# Nanobody mutations at the interface with LolB

The target was the outer-membrane lipoprotein LolB from Pseudomonadota.

Target sequence: MSVRVESDRAETPPQAFAAGFELTGNAQTGELTLYTPLGTTAAALSWSAQTALMRTNGDVRSFASLDALIEQAVGTEIPVAALFAWLAGDDMRAAGWSADLSQRADGRLTARRTEPPPITELRLVLEK

Starting nanobody, numbered sequentially along the chain: QVQLVESGGGLVQAGGSLKVSCAASGRTFSFYGMAWFRQAPGKEREFVSGINTFGETNYADSVKGRFTISRDNTKNTVSLQMDSLKPEDTAVYYCAAGKGLGNRSPSPSSRDYWGQGTQVTVSS

Predicted structure:
């Protein structure tokens, strides 16, 4: 999984973040684990109907919703319902976002938010 | 809510070194990306350095090689070691925290919480 945020200022460096991950479940219940390059757990996210938890650096925090949990992890609002639809091959609309599903059969998903700025790109590569 | 308090500012001669620190309280520090920004009189607040929750760093070109950012998630602190200081480094230095496990962004809009700042003055 990688998240890239483009800089709109020429004098400031762009930001990018990449991590190995395991994702199980769906928008109602599931788990997302993020890994360091060394293969250790960097963060563990879990959610169910009324719970959303993040564990990192030995600490645990609960969130009001899956959307809030994902926003904390990624640093920006993510259309979580659309993300799961895109992973299932459904080109669900999300305002300001576009998804490239052309590589989905190969386990690849790219989504870009162009509105609002800054331009944000989410890229997932799933292993078979 | 995260409250951020900077310390360690002061007066130092050009070529000298100084370490500023930021203590965080409130919600767990380990869930936030941290950064230092600075603002000189009559100028806009500018990015200095960032460090995400996993220790990956980012530096403005003007300080790269001279400044080192670090964080201690056990003590809930972020620090900036400033070496080879120049008069143009004179500014109020602000600690900032933002959502995003990978957040080391140079954008002020990526930060949800700000400290009150600590003055660093570099004399020639």
């Amino acid at each position: 999984m990688s998240v890239r945020v483009e800089s709109d200022r020429a004098e400031t460096p762009p930001q990018a973040f990449a991590a190995g991950f395991e994702l199980t479940g769906n928008a109602q219940t599931g788990e997302l684990t993020l890994y360091t390059p060394l293969g250790t757990t960097a963060a563990a996210l879990s959610w169910s109907a009324q719970t959303a938890l993040m564990r990192t650096n030995g600490d645990v925090r609960s969130f009001a919703s899956l959307d809030a949990l994902i926003e904390q992890a990624v640093g920006t609002e993510i259309p979580v319902a659309a993300l799961f639809a895109w992973l299932a091959g459904d080109d669900m609309r999300a305002a300001g976002w576009s998804a490239d599903l052309s590589q989905r059969a190969d386990g690849r998903l790219t989504a870009r938010r162009t509105e609002p700025p800054p331009i944000t790109e989410l890229r997932l590569v799933l292993e078979k | 809510q995260v409250q951020l308090v900077e310390s360690g500012g002061g007066l130092v001669q050009a070529g000298g070194s100084l370490k500023v620190s930021c203590a965080a309280s409130g919600r767990t520090f380990s869930f936030y990306g941290m950064a230092w920004f600075r603002q000189a009189p009559g100028k806009e607040r500018e990015f200095v350095s960032g460090i995400n929750t996993f220790g990956e760093t980012n530096y403005a070109d003007s300080v790269k090689g001279r400044f080192t950012i670090s964080r201690d998630n056990t003590k809930n602190t972020v620090s900036l070691q400033m070496d080879s200081l120049k008069p143009e480094d004179t500014a109020v230095y602000y600690c900032a925290a933002g959502k995003g496990l990978g957040n080391r962004s140079p954008s002020p809009s990526s930060r949800d919480y700000w400290g009150q700042g600590t003055q660093v003055t570099v004399s020639s």

All structures and binding outcomes here are computed predictions, not experimental measurements.

## CDR1 and CDR3

Round 1 combined F to Y at position 31 with G to A at position 100, and the modelled interaction became much weaker. Binder F31 had rested against target M54, T56, D59, V60 and R61, and the backbones of both mutated residues had hydrogen-bonded to target Q72. The variant could not be placed reliably, leaving the cause unresolved.

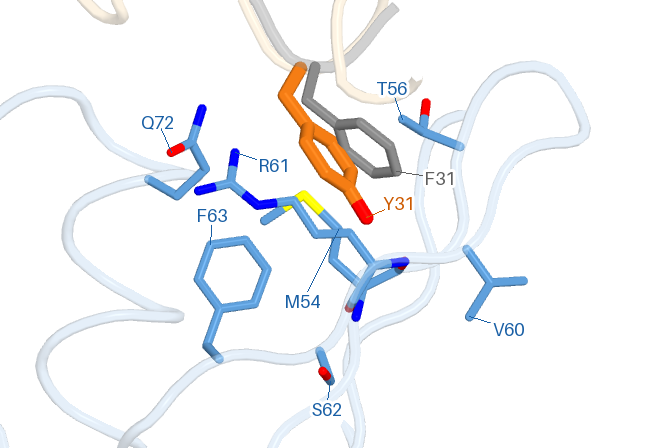
F to Y at position 31, overlaid on the earlier pose near target M54, T56 and R61, with the old side chain gray, the new one orange and target residues blue. The close-ups each come from a single predicted structure, whose polar contacts are dashed; the text follows the consensus of the predictions, so the two can differ.

Round 2, L to V at position 101, strengthened the modelled interaction and became the running best. Valine kept the backbone-to-backbone hydrogen bond with target A73 but exchanged packing against target M54 and A73 for contact with F17. Binder F54 shifted from target F17 toward T36 and P37, and binder T53 gained a backbone hydrogen bond to target N57. The shorter side chain may have let the loops settle closer.

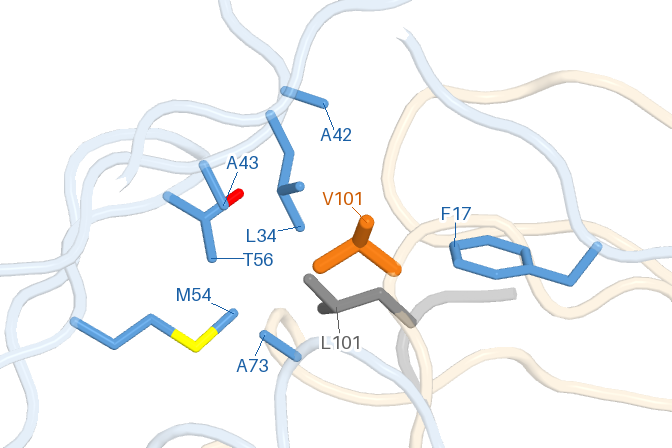
L to V at position 101, with target F17, M54 and A73.

## CDR2 and the neighbouring loops

Round 3 paired F to L at position 54 with G to F at position 102. Predicted to be helpful, both were carried forward. Binder G102 had only grazed target F17, whereas phenylalanine lay against F17, A19, L34 and A42. Binder L54 retained target A42 but lost T36 and P37. Covering the hydrophobic patch plausibly explained the gain, although neither mutation was tested alone.

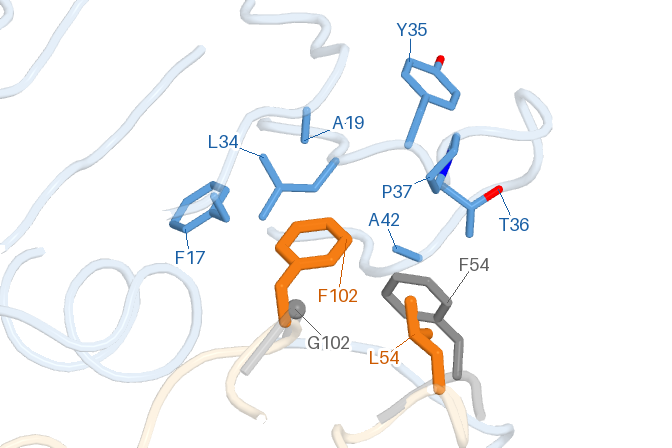
G to F at position 102 and F to L at position 54, with target F17, A19, L34 and A42.

In round 4, Y to W at position 32 and N to D at position 52 made the modelled interaction stronger, giving a new running best. Both aromatic residues at binder position 32 leaned on target Q72, and neither residue at position 52 touched the target consistently. Binder K99 added contact with target G75, but these small differences did not clearly explain the gain.

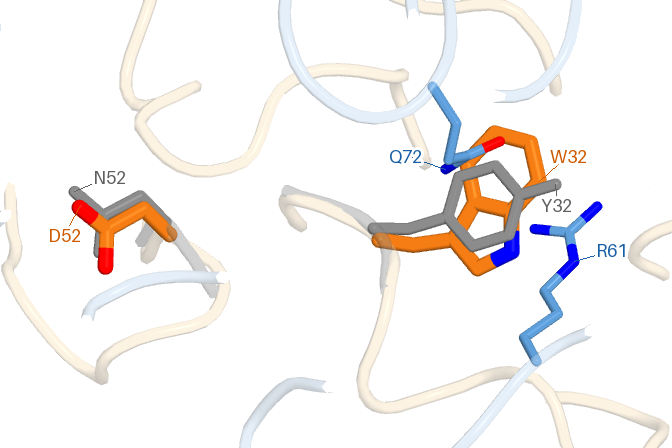
Y to W at position 32 and N to D at position 52, with target R61 and Q72.

Round 5, T to S at position 53, was predicted to be harmful. The backbone hydrogen bond to target N57 survived, but binder F31 lost its bond to target Q72. Threonine's extra methyl group may have helped position the adjacent loop.

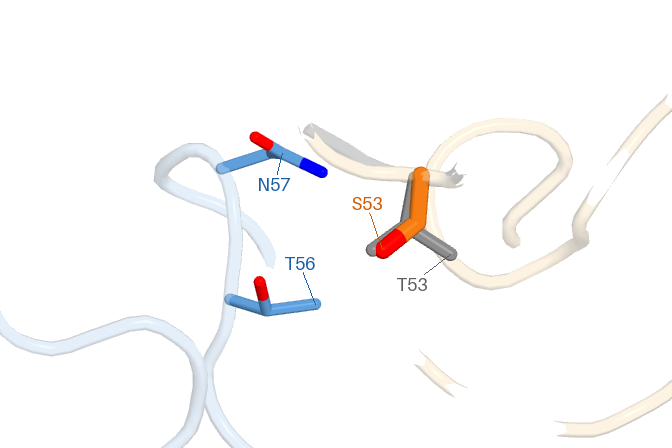
T to S at position 53, with target T56 and N57.

Round 6 introduced T to D at position 28 and L to F at position 54, greatly weakening the modelled interaction. Binder T28 had packed against target R61, which aspartate scarcely reached despite its opposite charge. Binder F54 added target T36 to the A42 contact, while binder S30 lost its hydrogen bonds to target N57 and D59, a possible source of the decline.

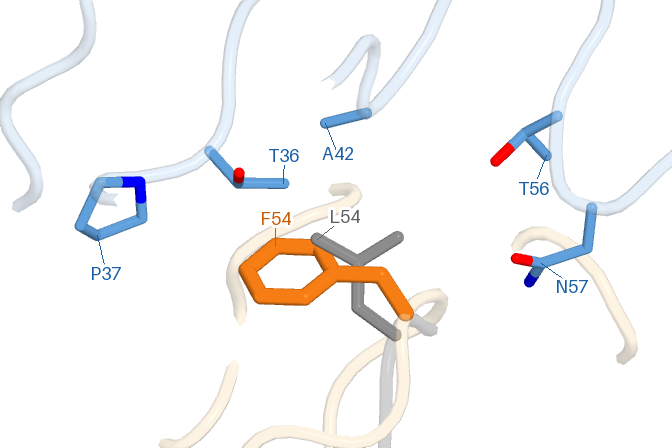
L to F at position 54, with target T36, A42 and N57.

## CDR3 and its flanking contacts

Round 7, T to I at position 28 with K to E at position 99, was predicted to be very harmful. No dependable pose emerged. Binder T28 had touched target R61, and binder K99 had formed a salt bridge with target E71. Replacing that attraction with like charges was a plausible cause, though not an isolated one.

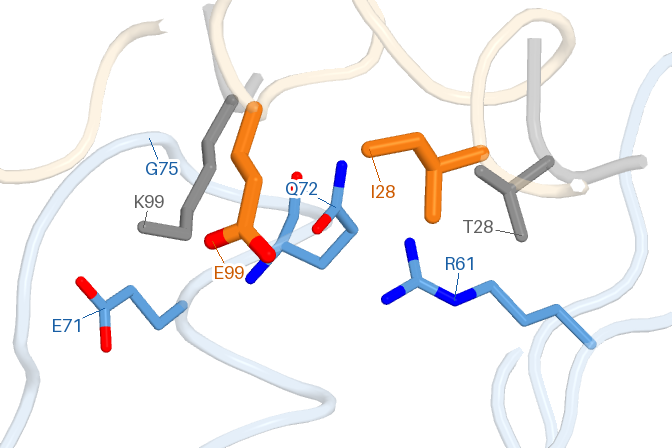
K to E at position 99 and T to I at position 28, overlaid on the earlier pose with target R61 and E71.

With S to P at position 30 and F to V at position 102, round 8 gave a much weaker modelled interaction. Proline touched target D59 but lost serine's hydrogen bonds to target N57 and D59. Valine reached only F17 of the target's hydrophobic patch, and the salt bridge between binder E44 and target R9 disappeared. Any of these losses could have contributed.

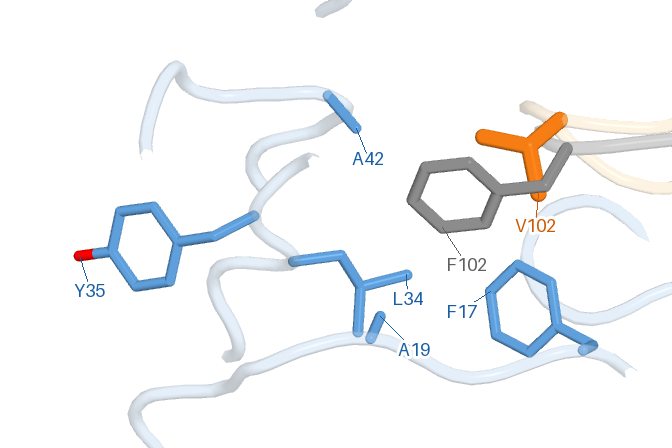
F to V at position 102, with target F17, A19, L34 and A42.

Round 9 changed only G to S at position 100, and the modelled interaction weakened sharply. Glycine had hydrogen-bonded to the backbone of target Q72, whereas the serine variant had no reliable placement. This close approach may leave no room for a side chain, or require a backbone shape that favors glycine.

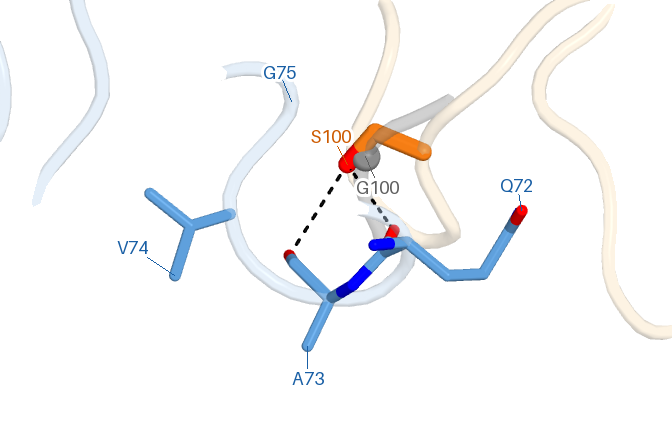
G to S at position 100, with target Q72, A73 and V74.

In round 10, T to Y at position 53 and V to L at position 101 were together predicted to be very harmful. Tyrosine packed against target T56 and hydrogen-bonded to N57, while leucine regained target M54. However, binder T28, S30 and F31 lost contacts with target R61, N57 and V60, respectively. The bulkier residues may have displaced CDR1.

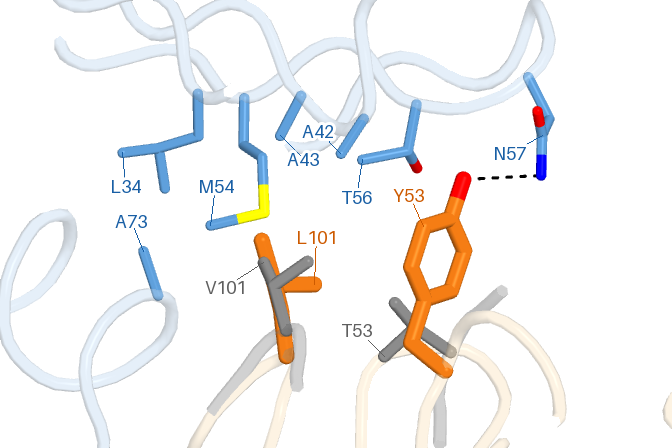
V to L at position 101 and T to Y at position 53, with target M54, T56, N57 and A73.

Round 11, G to E at position 100, left the modelled interaction far weaker. No convincing complex replaced the one in which glycine bonded to target Q72. Since neutral serine had behaved similarly, crowding or backbone strain seemed likelier than charge alone.

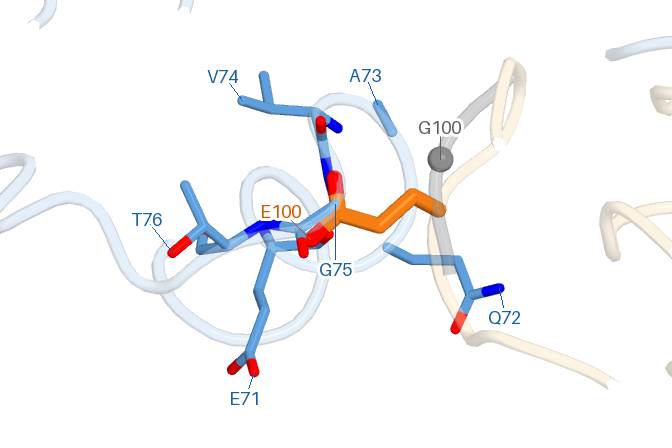
G to E at position 100, overlaid on the earlier pose with target E71, Q72 and A73.

## CDR1 and the surface around target R61

Round 12 substituted F to P at position 31 and was predicted to be harmful. Proline kept the backbone hydrogen bond to target Q72 and touched R61, but no longer covered M54, T56, D59 or V60. Binder S30 also lost its bond to target N57. The small ring apparently could not replace the broad aromatic face.

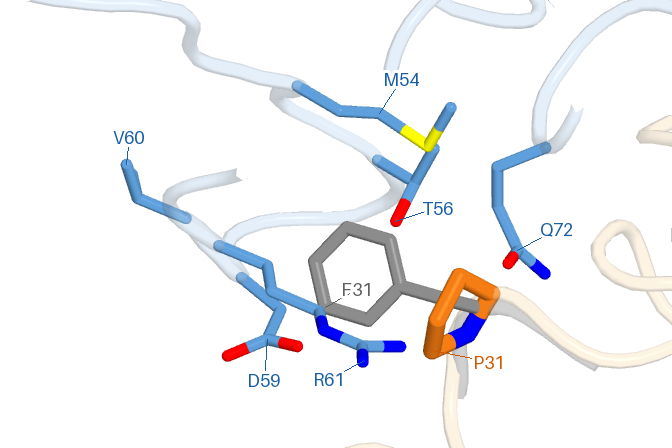
F to P at position 31, with target M54, T56, R61 and Q72.

F to D at position 31, in round 13, made the modelled interaction much weaker. Aspartate formed a salt bridge with target R61 and retained M54 and Q72, but lost T56, D59 and V60. Binder S30 again lost its bond to target N57. The new charge pair probably could not offset the missing hydrophobic packing.

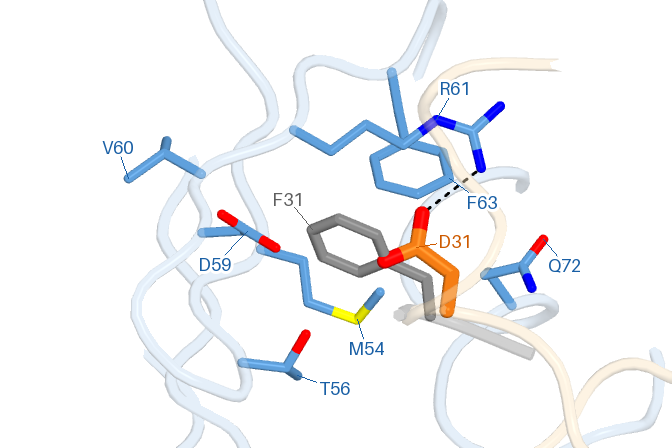
F to D at position 31, with target M54, D59 and R61.

Round 14 combined S to A at position 30 with S to N at position 109, weakening the modelled interaction. Alanine touched target D59 but made neither of serine's hydrogen bonds. Binder position 109 went from no consistent contact to brushing target T12, so the lost bonds were the likelier explanation.

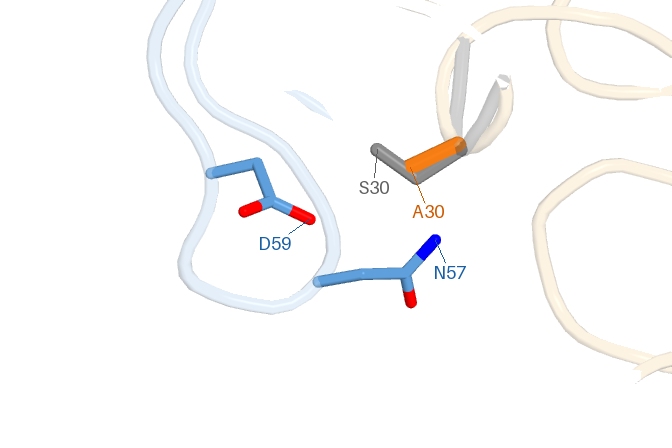
S to A at position 30, with target N57 and D59.

Round 15, F to H at position 31 with T to P at position 53, was predicted to be very harmful. Histidine kept most of phenylalanine's contacts, losing target V60 and adding a hydrogen bond to the target D59 backbone. Proline preserved the bond to target N57. The contacts did not account for so large a decline.

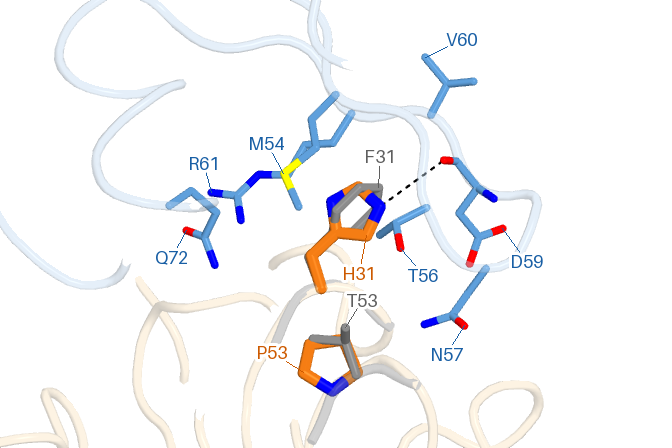
F to H at position 31 and T to P at position 53, with target N57, D59 and V60.

After F to L at position 31 and G to D at position 100 in round 16, the modelled interaction was much weaker. Both original residues had bonded to target Q72, but the variant's position was uncertain. Losing glycine could have sufficed, so leucine's effect remained unknown.

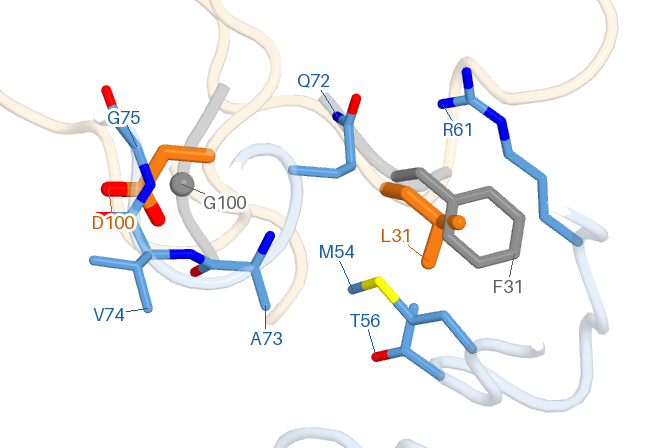
F to L at position 31 and G to D at position 100, overlaid on the earlier pose with target M54, R61 and Q72.

## CDR2 and the base of CDR3

Round 17, L to V at position 54, was predicted to be harmless but no improvement, and was not retained. Valine kept target A42 and added T36, while binder V101 reached target L34. Binder E44 lost its salt bridge to target R9, and binder K99 lost target G75. These gains and losses may have balanced.

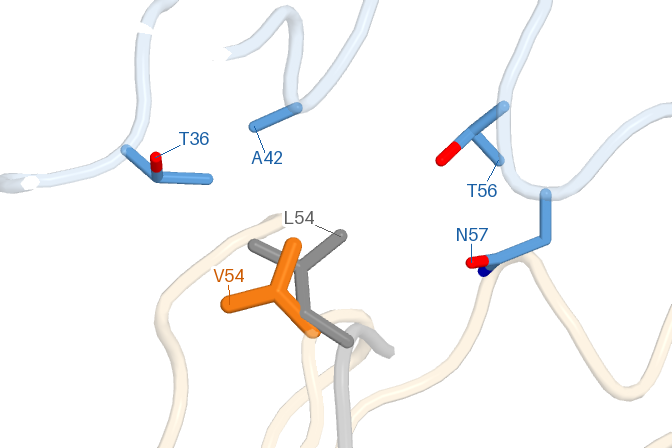
L to V at position 54, with target T36 and A42.

Round 18 paired T to Y at position 53 with K to R at position 99, and the modelled interaction weakened greatly. Without a trustworthy pose, the fate of the original bonds to target N57 and E71 was unknown. Arginine preserved the positive charge, so added bulk at either position was a possible cause.

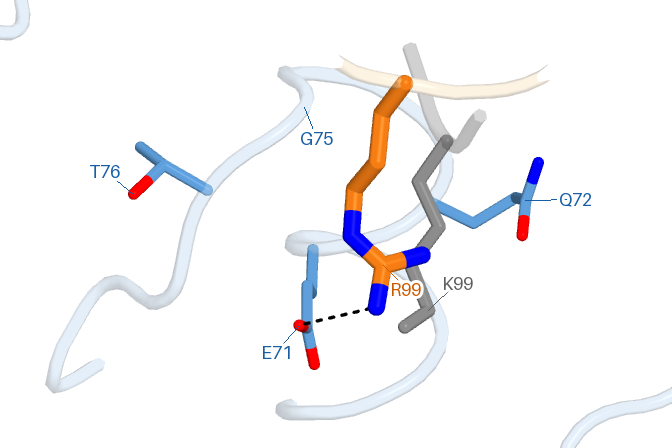
K to R at position 99, with target E71, Q72 and G75.

## The overall interface

The best design came from round 4 and carried W32, D52, L54, V101 and F102. Its modelled interaction was much stronger than the starting nanobody's, with a confidently predicted interface.

Final sequence: QVQLVESGGGLVQAGGSLKVSCAASGRTFSFWGMAWFRQAPGKEREFVSGIDTLGETNYADSVKGRFTISRDNTKNTVSLQMDSLKPEDTAVYYCAAGKGVFNRSPSPSSRDYWGQGTQVTVSS

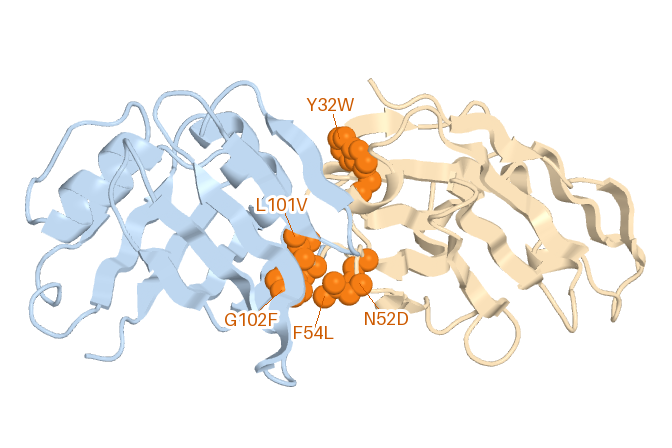
The final complex, with the target pale blue, the binder pale orange and side chains that differ from the start as orange spheres.

The predictions favor two phenylalanine anchors on the binder: F31 across target M54, T56 and D59 to R61, and F102 on target F17, A19, L34 and A42. They also favor close backbone pairing with target Q72 and A73, through glycine at binder position 100 and a compact valine at 101.

Around this core, the preferred binder has serine at 30 bonding to target N57 and D59, threonine at 53 beside target N57, and lysine at 99 opposite target E71. Leucine or valine suits binder position 54 against target A42. Binder W32 and D52 were favored only as a pair.

The predictions argue against adding a side chain at binder position 100, trading F31 for a small or charged residue, or trimming T53 to serine. On the less certain evidence of paired mutations, they also discourage removing the S30 hydroxyl, shrinking F102, enlarging position 53 and reversing the charge at 99.